Tuning a minibinder against a fungal Kp4 domain protein

A phenylalanine sits just after a serine on one of the target's loops, offering an aromatic ring right beside a hydroxyl group. The pair belongs to a binding site made mostly of loops and strands on a killer toxin Kp4 domain-containing protein from Hypocreales. Its partner here is a 66-residue minibinder.

Target sequence, possibly one domain of the protein: MKYSVILSFGSLAATTSALGINCRGSFACGGGSGNLINLKSIVDNIQPRDRFYPAQQQIACTGDTCAFFQNGASGTAEQVSADLQALLDHGCKKCGSVPTQPGNNVADGQLTVNYVSHPNCQGAC

Starting binder: GASDRKPSRAEKDAFAELLRTETDTDKVTNAFYAFFDGVEEPTDEEKALDRAYARRQRALGFKGFQ

Folding the sequences together gives this model.
């Protein structure tokens, strides 16, 4: 039996349902320079609103905190703005992830805000 | 505390091994969130695993962690 932290996993998180919208990220997310309000302001000003971001690409950064899609998700600037608002409405301040598909499961696709050691940009990437 | 999960030695070893061997960035992502679910006050070892996750994603070419 080899699992790992993942759910074969059954021993890890005995009653774990799928992870939905959350405020998780690196423990470095507590840095003072990045926050979700600033990221949302940056993304709200990206033009055109249908500018497309493939999975994994840094979309926007403030300080050492960036937004990007994980688990195969992709989308437009307009969709990222909505996802960041969902994180703010959920009560997140610094980092978090929001599902991009119905079913509230980040493993099916997520917009992520997390600490990165080398942001590609400050502002819109 | 009720909300501060303490990963077991076995869970830490399994996550560390996954970070060394798994090549699918989505599986690495899912393992990160599963391992740290409920961890509010990480130990130094758990902070090191947090940094190892970012290094592994970068080594696998995940552009968001450059």
């Amino acid at each position: 039996m080899k699992y790992s932290v993942i759910l074969s996993f059954g021993s890890l998180a005995a009653t774990t349902s799928a992870l939905g919208i959350n405020c998780r990220g690196s423990f470095a997310c507590g840095g003072g320079s990045g926050n979700l309000i600033n990221l949302k302001s940056i993304v709200d000003n990206i033009q055109p609103r249908d500018r497309f971001y493939p999975a994994q690409q840094q979309i926007a950064c403030t300080g050492d905190t960036c937004a990007f899609f994980q688990n195969g998700a992709s989308g437009t600037a307009e969709q990222v703005s909505a996802d960041l608002q969902a994180l703010l409405d959920h009560g997140c301040k610094k980092c978090g992830s929001v599902p991009t598909q119905p079913g509230n499961n980040v493993a099916d696709g997520q917009l992520t805000v997390n600490y990165v050691s080398h942001p590609n940009c400050q502002g819109a990437c | 505390g009720a909300s501060d999960r303490k990963p077991s030695r076995a869970e830490k070893d399994a996550f560390a091994e996954l970070l060394r061997t798994e090549t699918d960035t989505d599986k690495v992502t899912n393992a990160f969130y599963a391992f740290f679910d409920g961890v509010e006050e990480p130990t130094d070892e758990e902070k090191a695993l947090d940094r190892a996750y970012a290094r592994r994603q970068r080594a696998l070419g995940f552009k968001g962690f450059q």

The starting binder meets the site with its second helix, its third helix and its C-terminal loop. Each design below changes the running best, which is initially this binder, and is compared with it. Every structure, and every gain, loss or tie reported, is a computational estimate rather than a measurement.

1. Problem: Is predicted binding preserved, improved or reduced following Ala14Gln? Solution: Preserved. Neither alanine nor glutamine makes a steady target contact from this spot in helix 1. Elsewhere, the binder's Asn30 stops packing against target Ala107 and its Arg58 loses a hydrogen bond to target Ser117, at no evident cost. The starting binder stays the running best.

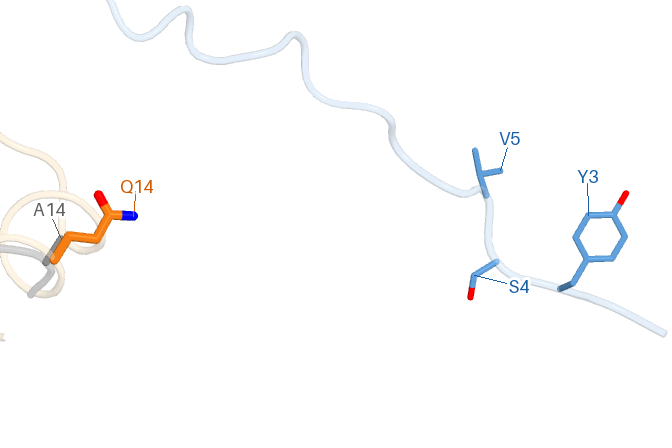
Ala14Gln near target Tyr3, Ser4 and Val5, with the old side chain in gray, the new one in orange and target residues in blue. In every panel, a dashed line is a polar contact in that particular model; the text goes by what most predictions agree on, which may be fewer bonds.

2. Problem: Is Thr29Val predicted to be beneficial, detrimental or neutral? Solution: Detrimental. In helix 2, threonine both packs against target Gln70 and hydrogen-bonds to it. Valine has nearly the same shape and keeps the packing, but it carries a methyl in place of the hydroxyl. The missing hydrogen bond is the likely cost, and threonine stays.

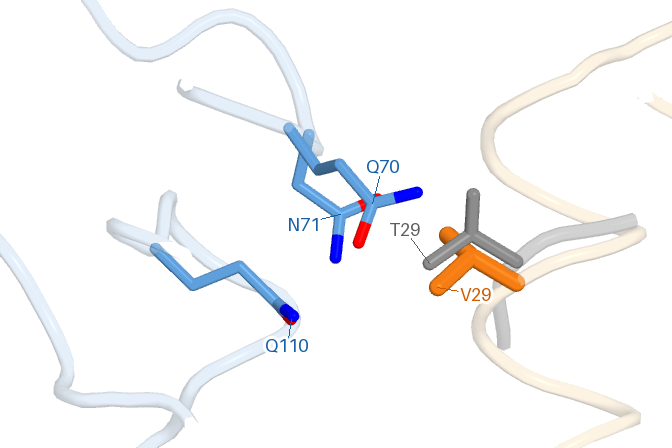
Thr29Val with target Gln70, Asn71 and Gln110.

3. Problem: What is the computed net effect on binding of Ala34Pro/Phe36Met? Solution: A net loss. Position 34 in helix 2 has no steady target contact as either residue. At position 36, phenylalanine grazes target Arg24, while methionine grazes target Gly25 and Phe27. The binder's Tyr33 also gains a hydrogen bond to target Gln70. Proline may disturb the helix, but this pair cannot tell us how to divide the blame. Neither change is kept.

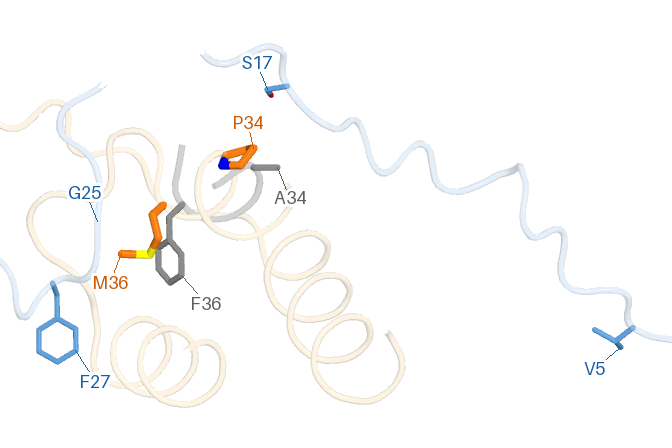
Ala34Pro/Phe36Met with target Val5, Ser17, Gly25 and Phe27.

4. Problem: True or false: Arg5Leu/Asp50Tyr is predicted to bind less tightly than the running best. Solution: True, and by a wide margin. Position 5, in a loop, makes no steady target contact before or after. Asp50 in helix 3 hydrogen-bonds to target Ser26 and to the backbone of Phe27, and packs against both. Tyrosine keeps the packing but trades those bonds for one to target Asn114. That trade is a plausible culprit, though Arg5Leu may contribute, and both changes are dropped.

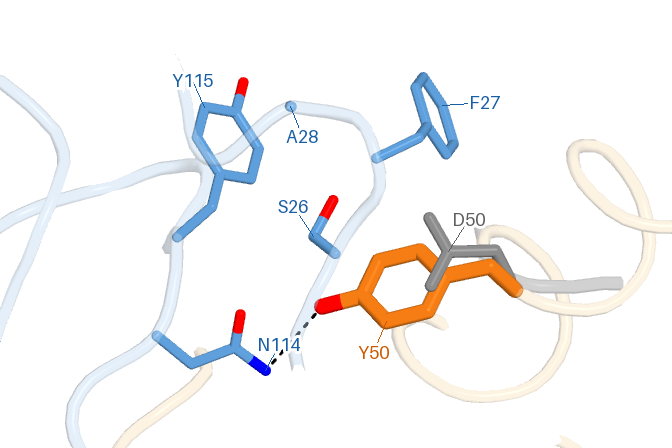
Asp50Tyr with target Ser26, Phe27, Ala28, Asn114 and Tyr115.

5. Problem: Is Glu11Ile predicted to be a gain-of-affinity change? Solution: Yes, modelled affinity improves. Glutamate in helix 1 has no steady target contact, and isoleucine only brushes target Phe9. At the binder's other end, Phe65 begins to pack against target Val116. The extra nonpolar contact may help, but so light a touch at position 11 does not fully explain the result. This design becomes the running best.

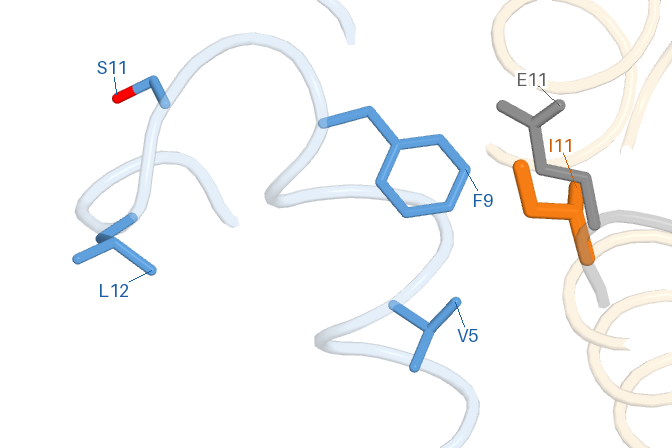
Glu11Ile with target Val5, Phe9, Ser11 and Leu12.

6. Problem: Does Glu22Lys/Ala34Lys strengthen or weaken the modelled complex? Solution: It weakens it greatly. Neither Glu22, in a loop, nor Ala34, in helix 2, has a steady target contact beforehand. The variant cannot be placed on the target with any confidence, so there are no new contacts to explain the loss. The shift toward positive charge is one possible cause, and both lysines are discarded.

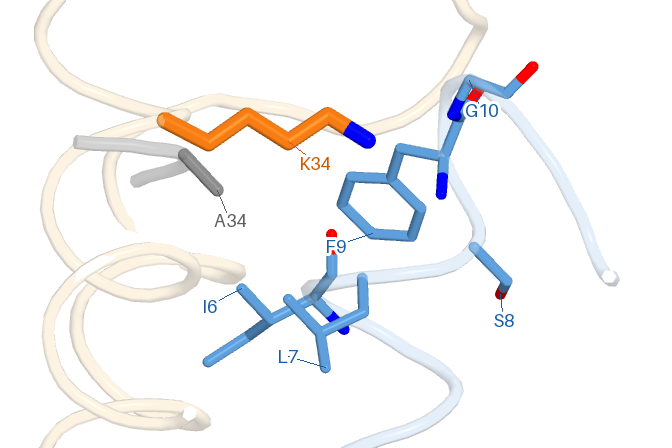
Ala34Lys laid onto the running best's pose, with target Ile6, Leu7, Ser8, Phe9 and Gly10.

7. Problem: Following Ala54His, is computed binding preserved, improved or reduced? Solution: Improved. Alanine in helix 3 makes no steady target contact, whereas histidine packs against target Tyr115 and hydrogen-bonds to its backbone. A longer side chain with a polar ring seems well suited to a partner offering both aromatic surface and backbone groups. The binder's pose also shifts, so the gain may not be purely local. His54 joins Ile11 in the running best.

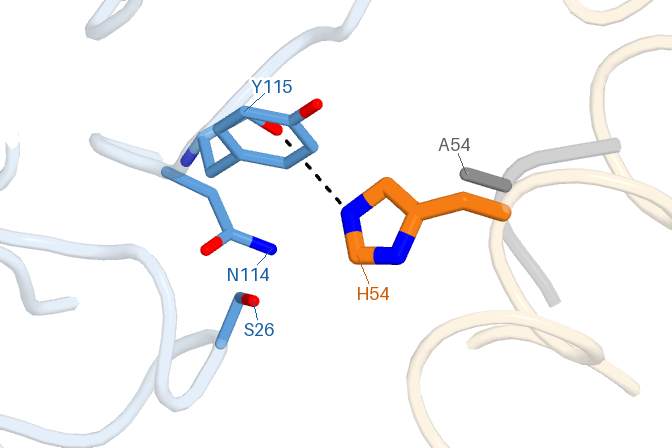
Ala54His with target Ser26, Asn114 and Tyr115.

8. Problem: Which label fits the prediction for Tyr33Leu/Gly64Ala: beneficial, detrimental or neutral? Solution: Beneficial. In helix 2, Tyr33 packs against target Leu19 and Arg24. Leucine keeps the Leu19 contact and hydrogen-bonds to Arg24 through its own backbone. In the C-terminal loop, alanine preserves glycine's backbone hydrogen bonds to target Gln56 and Gln58 while adding packing against target Phe68. The binder's Asn30 loses its contact with target Ala107. A better nonpolar fit at either position could explain the gain, so neither gets sole credit. Both are carried forward.

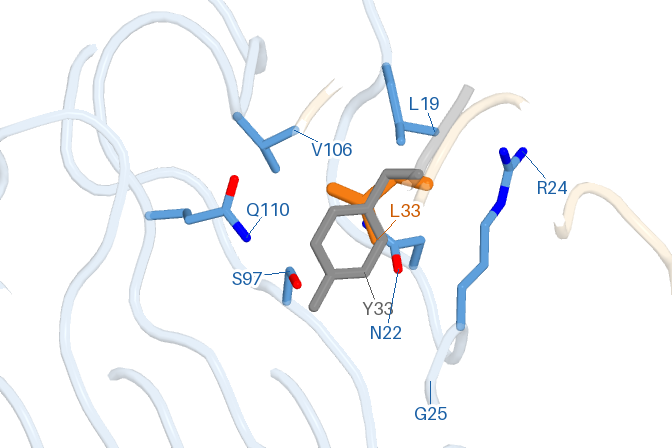
Tyr33Leu with target Leu19, Asn22, Arg24, Gly25, Ser97, Val106 and Gln110.

9. Problem: What net effect on binding is expected when the running best receives Arg58Gln/Gln66Phe? Solution: A net loss. Arg58 in helix 3 now packs against target His118 and hydrogen-bonds to it, but the shorter glutamine hardly reaches it. At the C terminus, Gln66 grazes target His118, and phenylalanine merely grazes His118 and Asn120. The binder's Ala64 gains packing against target Gln56. Losing arginine's contacts is a likely cost, though the two changes are not separated. Neither is kept.

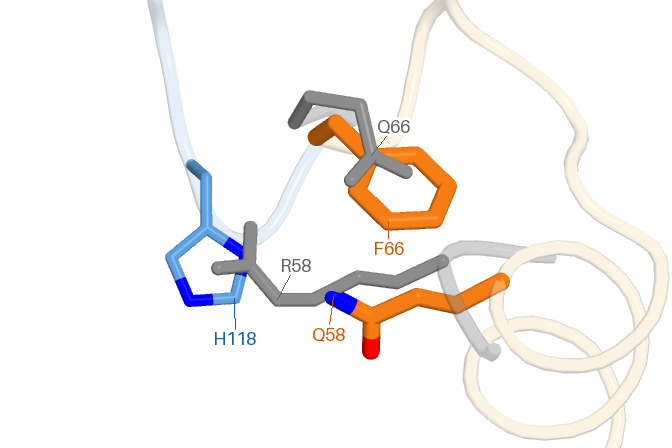
Arg58Gln/Gln66Phe with target His118.

10. Problem: True or false: the Asp37Glu variant is computed to bind less tightly than the running best. Solution: False; predicted binding is roughly equal. In the loop after helix 2, aspartate packs against target Arg24 and forms a salt bridge with it. Glutamate keeps the packing and the negative charge but not the bridge, which suggests that this exact pairing is dispensable. With nothing gained, Asp37 stays.

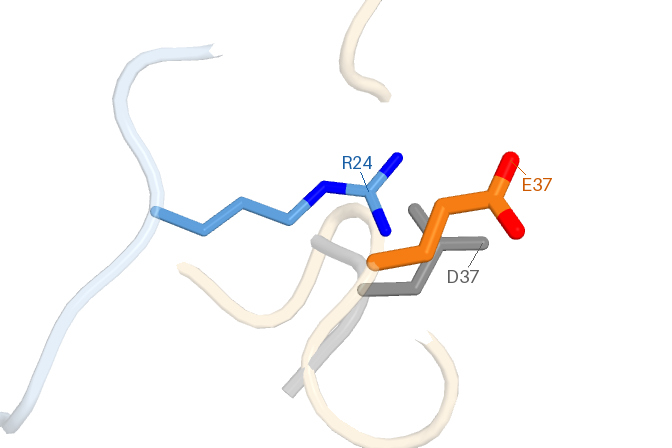
Asp37Glu with target Arg24.

11. Problem: Does Asp26Glu bring a gain in modelled affinity? Solution: No, it is about unchanged. Aspartate in helix 2 packs against target Asn71 and hydrogen-bonds to its backbone, while the longer glutamate only packs. The binder's Thr29 also stops packing against target Gln70, but its Phe15, Ala31 and Phe35 all gain contact with target Phe9. These losses and gains may offset each other. The running best keeps Asp26.

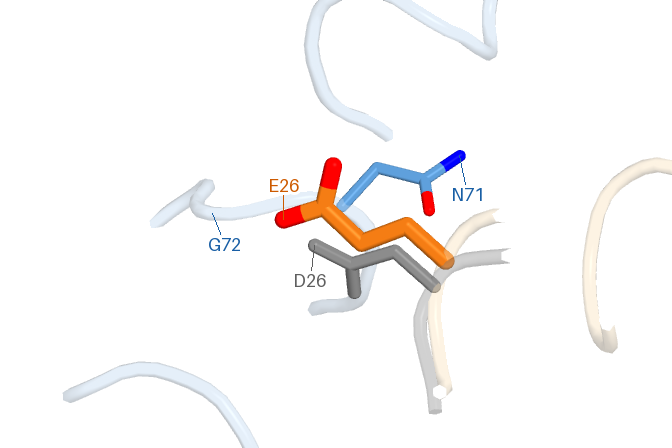
Asp26Glu with target Asn71 and Gly72.

12. Problem: Is Ala34Pro on its own expected to strengthen or weaken the complex? Solution: To weaken it greatly. Alanine and proline both just skim target Arg24, and the binder's Asn30 regains packing against target Ala107, so the contacts do not explain the loss. Proline lacks the backbone NH used in helical hydrogen bonding and probably strains helix 2, which carries several interface residues. That would fit design 3 as well. Alanine stays.

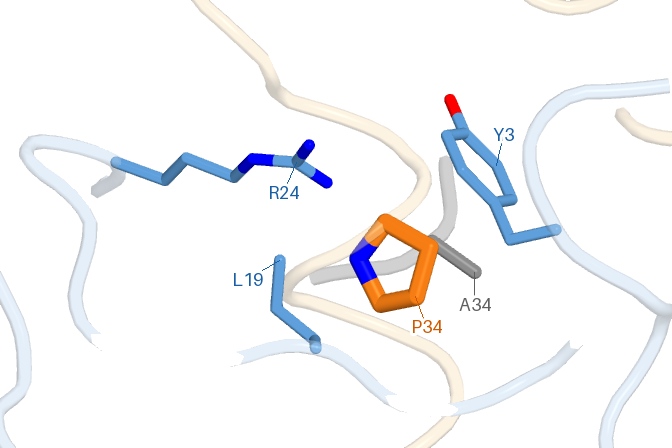
Ala34Pro with target Tyr3, Leu19 and Arg24.

13. Problem: Does Phe65Ile preserve, improve or reduce predicted binding? Solution: It reduces it sharply. From the C-terminal loop, phenylalanine packs against target Phe68 and Val116. Isoleucine loses both and only brushes target Ser117 and His118, while the binder's Arg58 loses its hydrogen bond to His118. New contacts from binder Ala14, Ala64 and Gln66, to target Phe9, Gln56 and His118 respectively, do not compensate. This patch seems to need the reach and flat face of a ring, so Phe65 stays.

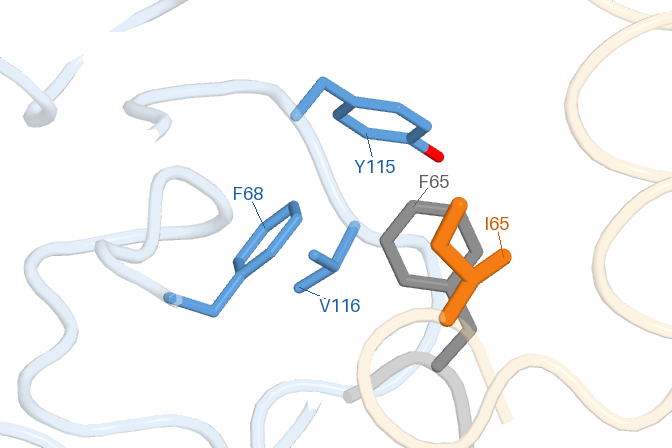
Phe65Ile with target Phe68, Tyr115 and Val116.

14. Problem: Is the computed effect of Ala64Pro beneficial, detrimental or neutral? Solution: Detrimental. Proline still packs against target Phe68, keeps the backbone hydrogen bond to Gln58 and adds packing against Gln56. However, it loses the backbone-to-backbone bond with target Gln56 that both glycine and alanine make, probably because it has no NH to donate. The binder's Phe65 also comes away from target Phe68, although its Leu18 gains contact with target Phe9. Ala64 is retained.

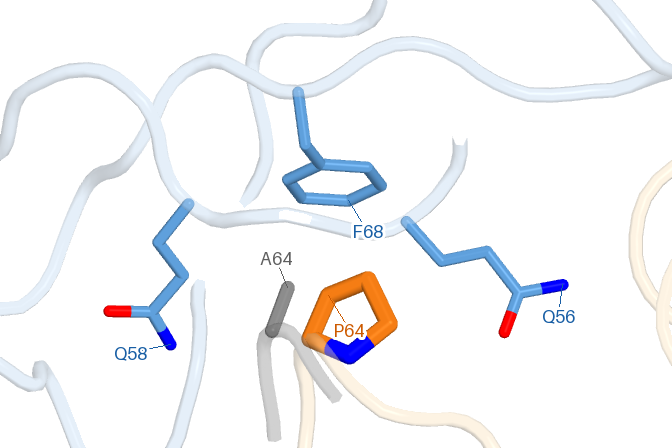
Ala64Pro with target Gln56, Gln58 and Phe68.

15. Problem: What is the predicted net effect of Leu33Arg on binding? Solution: A large net loss. Arginine hydrogen-bonds to target Gln110 but gives up leucine's packing against target Leu19 and its backbone bond to Arg24. Tyrosine and leucine both cover Leu19, so this spot appears to favor nonpolar surface. A positive charge near target Arg24 may also be unwelcome. Leucine stays.

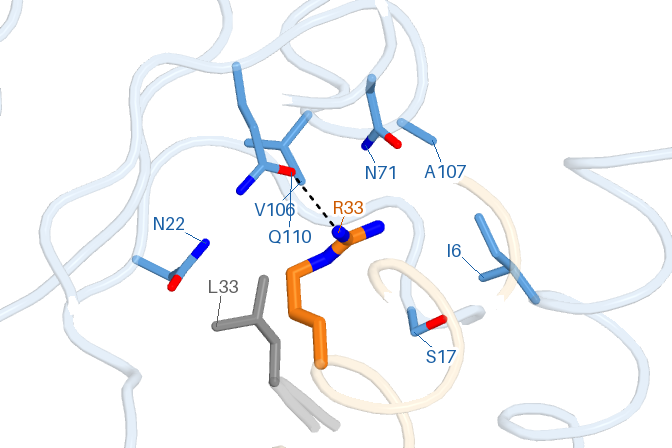
Leu33Arg with target Ile6, Ser17, Asn22, Asn71, Val106, Ala107 and Gln110.

16. Problem: True or false: Asp50Val is expected to bind less tightly than the running best. Solution: True, predicted binding is weaker. Valine packs against target Ser26 and Phe27, but its side chain cannot make either of aspartate's hydrogen bonds. The binder's Arg51 gains packing against Phe27, and its His54 gains packing and a hydrogen bond with Ser26, without closing the gap. Tyrosine loses the same two bonds in design 4, which suggests that packing alone is not enough here. Asp50 stays.

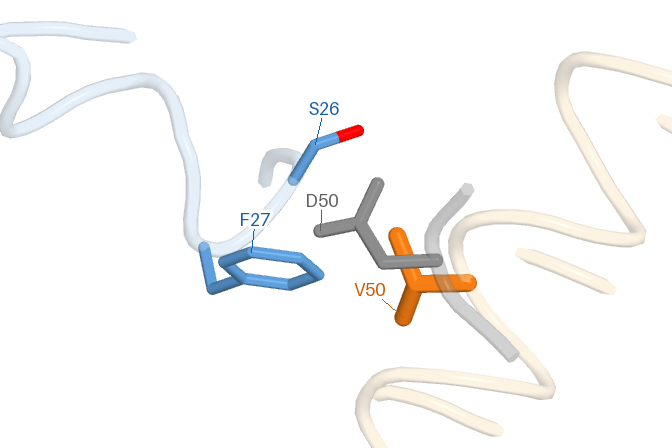
Asp50Val with target Ser26 and Phe27.

The overall best is design 8, which carries Glu11Ile/Tyr33Leu/Ala54His/Gly64Ala. Its predicted binding is far better than the starting binder's, and its interface is modelled with confidence.

Final binder: GASDRKPSRAIKDAFAELLRTETDTDKVTNAFLAFFDGVEEPTDEEKALDRAYHRRQRALGFKAFQ

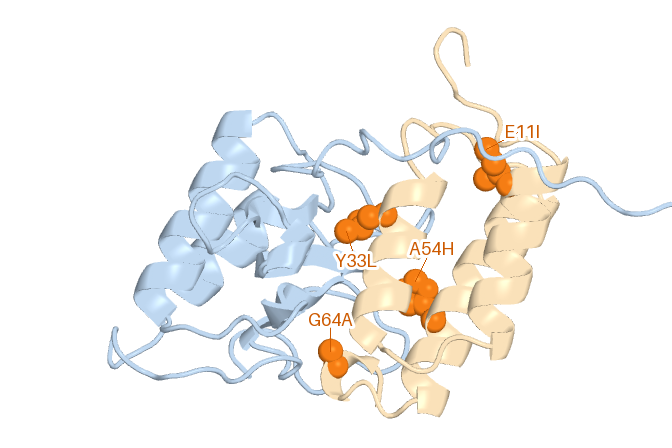
The whole final complex, with the target in pale blue, the binder in pale orange and the side chains that differ from the start as orange spheres.

So what does this target want from a binder? In helix 2, the predictions favor a hydroxyl at position 29 for target Gln70 and a nonpolar side chain such as leucine at 33 for target Leu19. In helix 3, they favor aspartate at 50 to hydrogen-bond with the target's Ser26 and Phe27, histidine at 54 against its Tyr115, and probably arginine at 58 to reach its His118. In the C-terminal loop, they favor a small residue with a free backbone NH at 64, pairing with target Gln56, and an aromatic ring at 65 against target Phe68 and Val116.

Isoleucine is preferred to glutamate at binder position 11, for less clear reasons, while 26 and 37 accept either acidic residue. The predictions argue against proline at 34 or 64, arginine at 33, isoleucine at 65, the paired lysines at 22 and 34, and trading the hydrogen bonds at 29 or 50 for packing alone.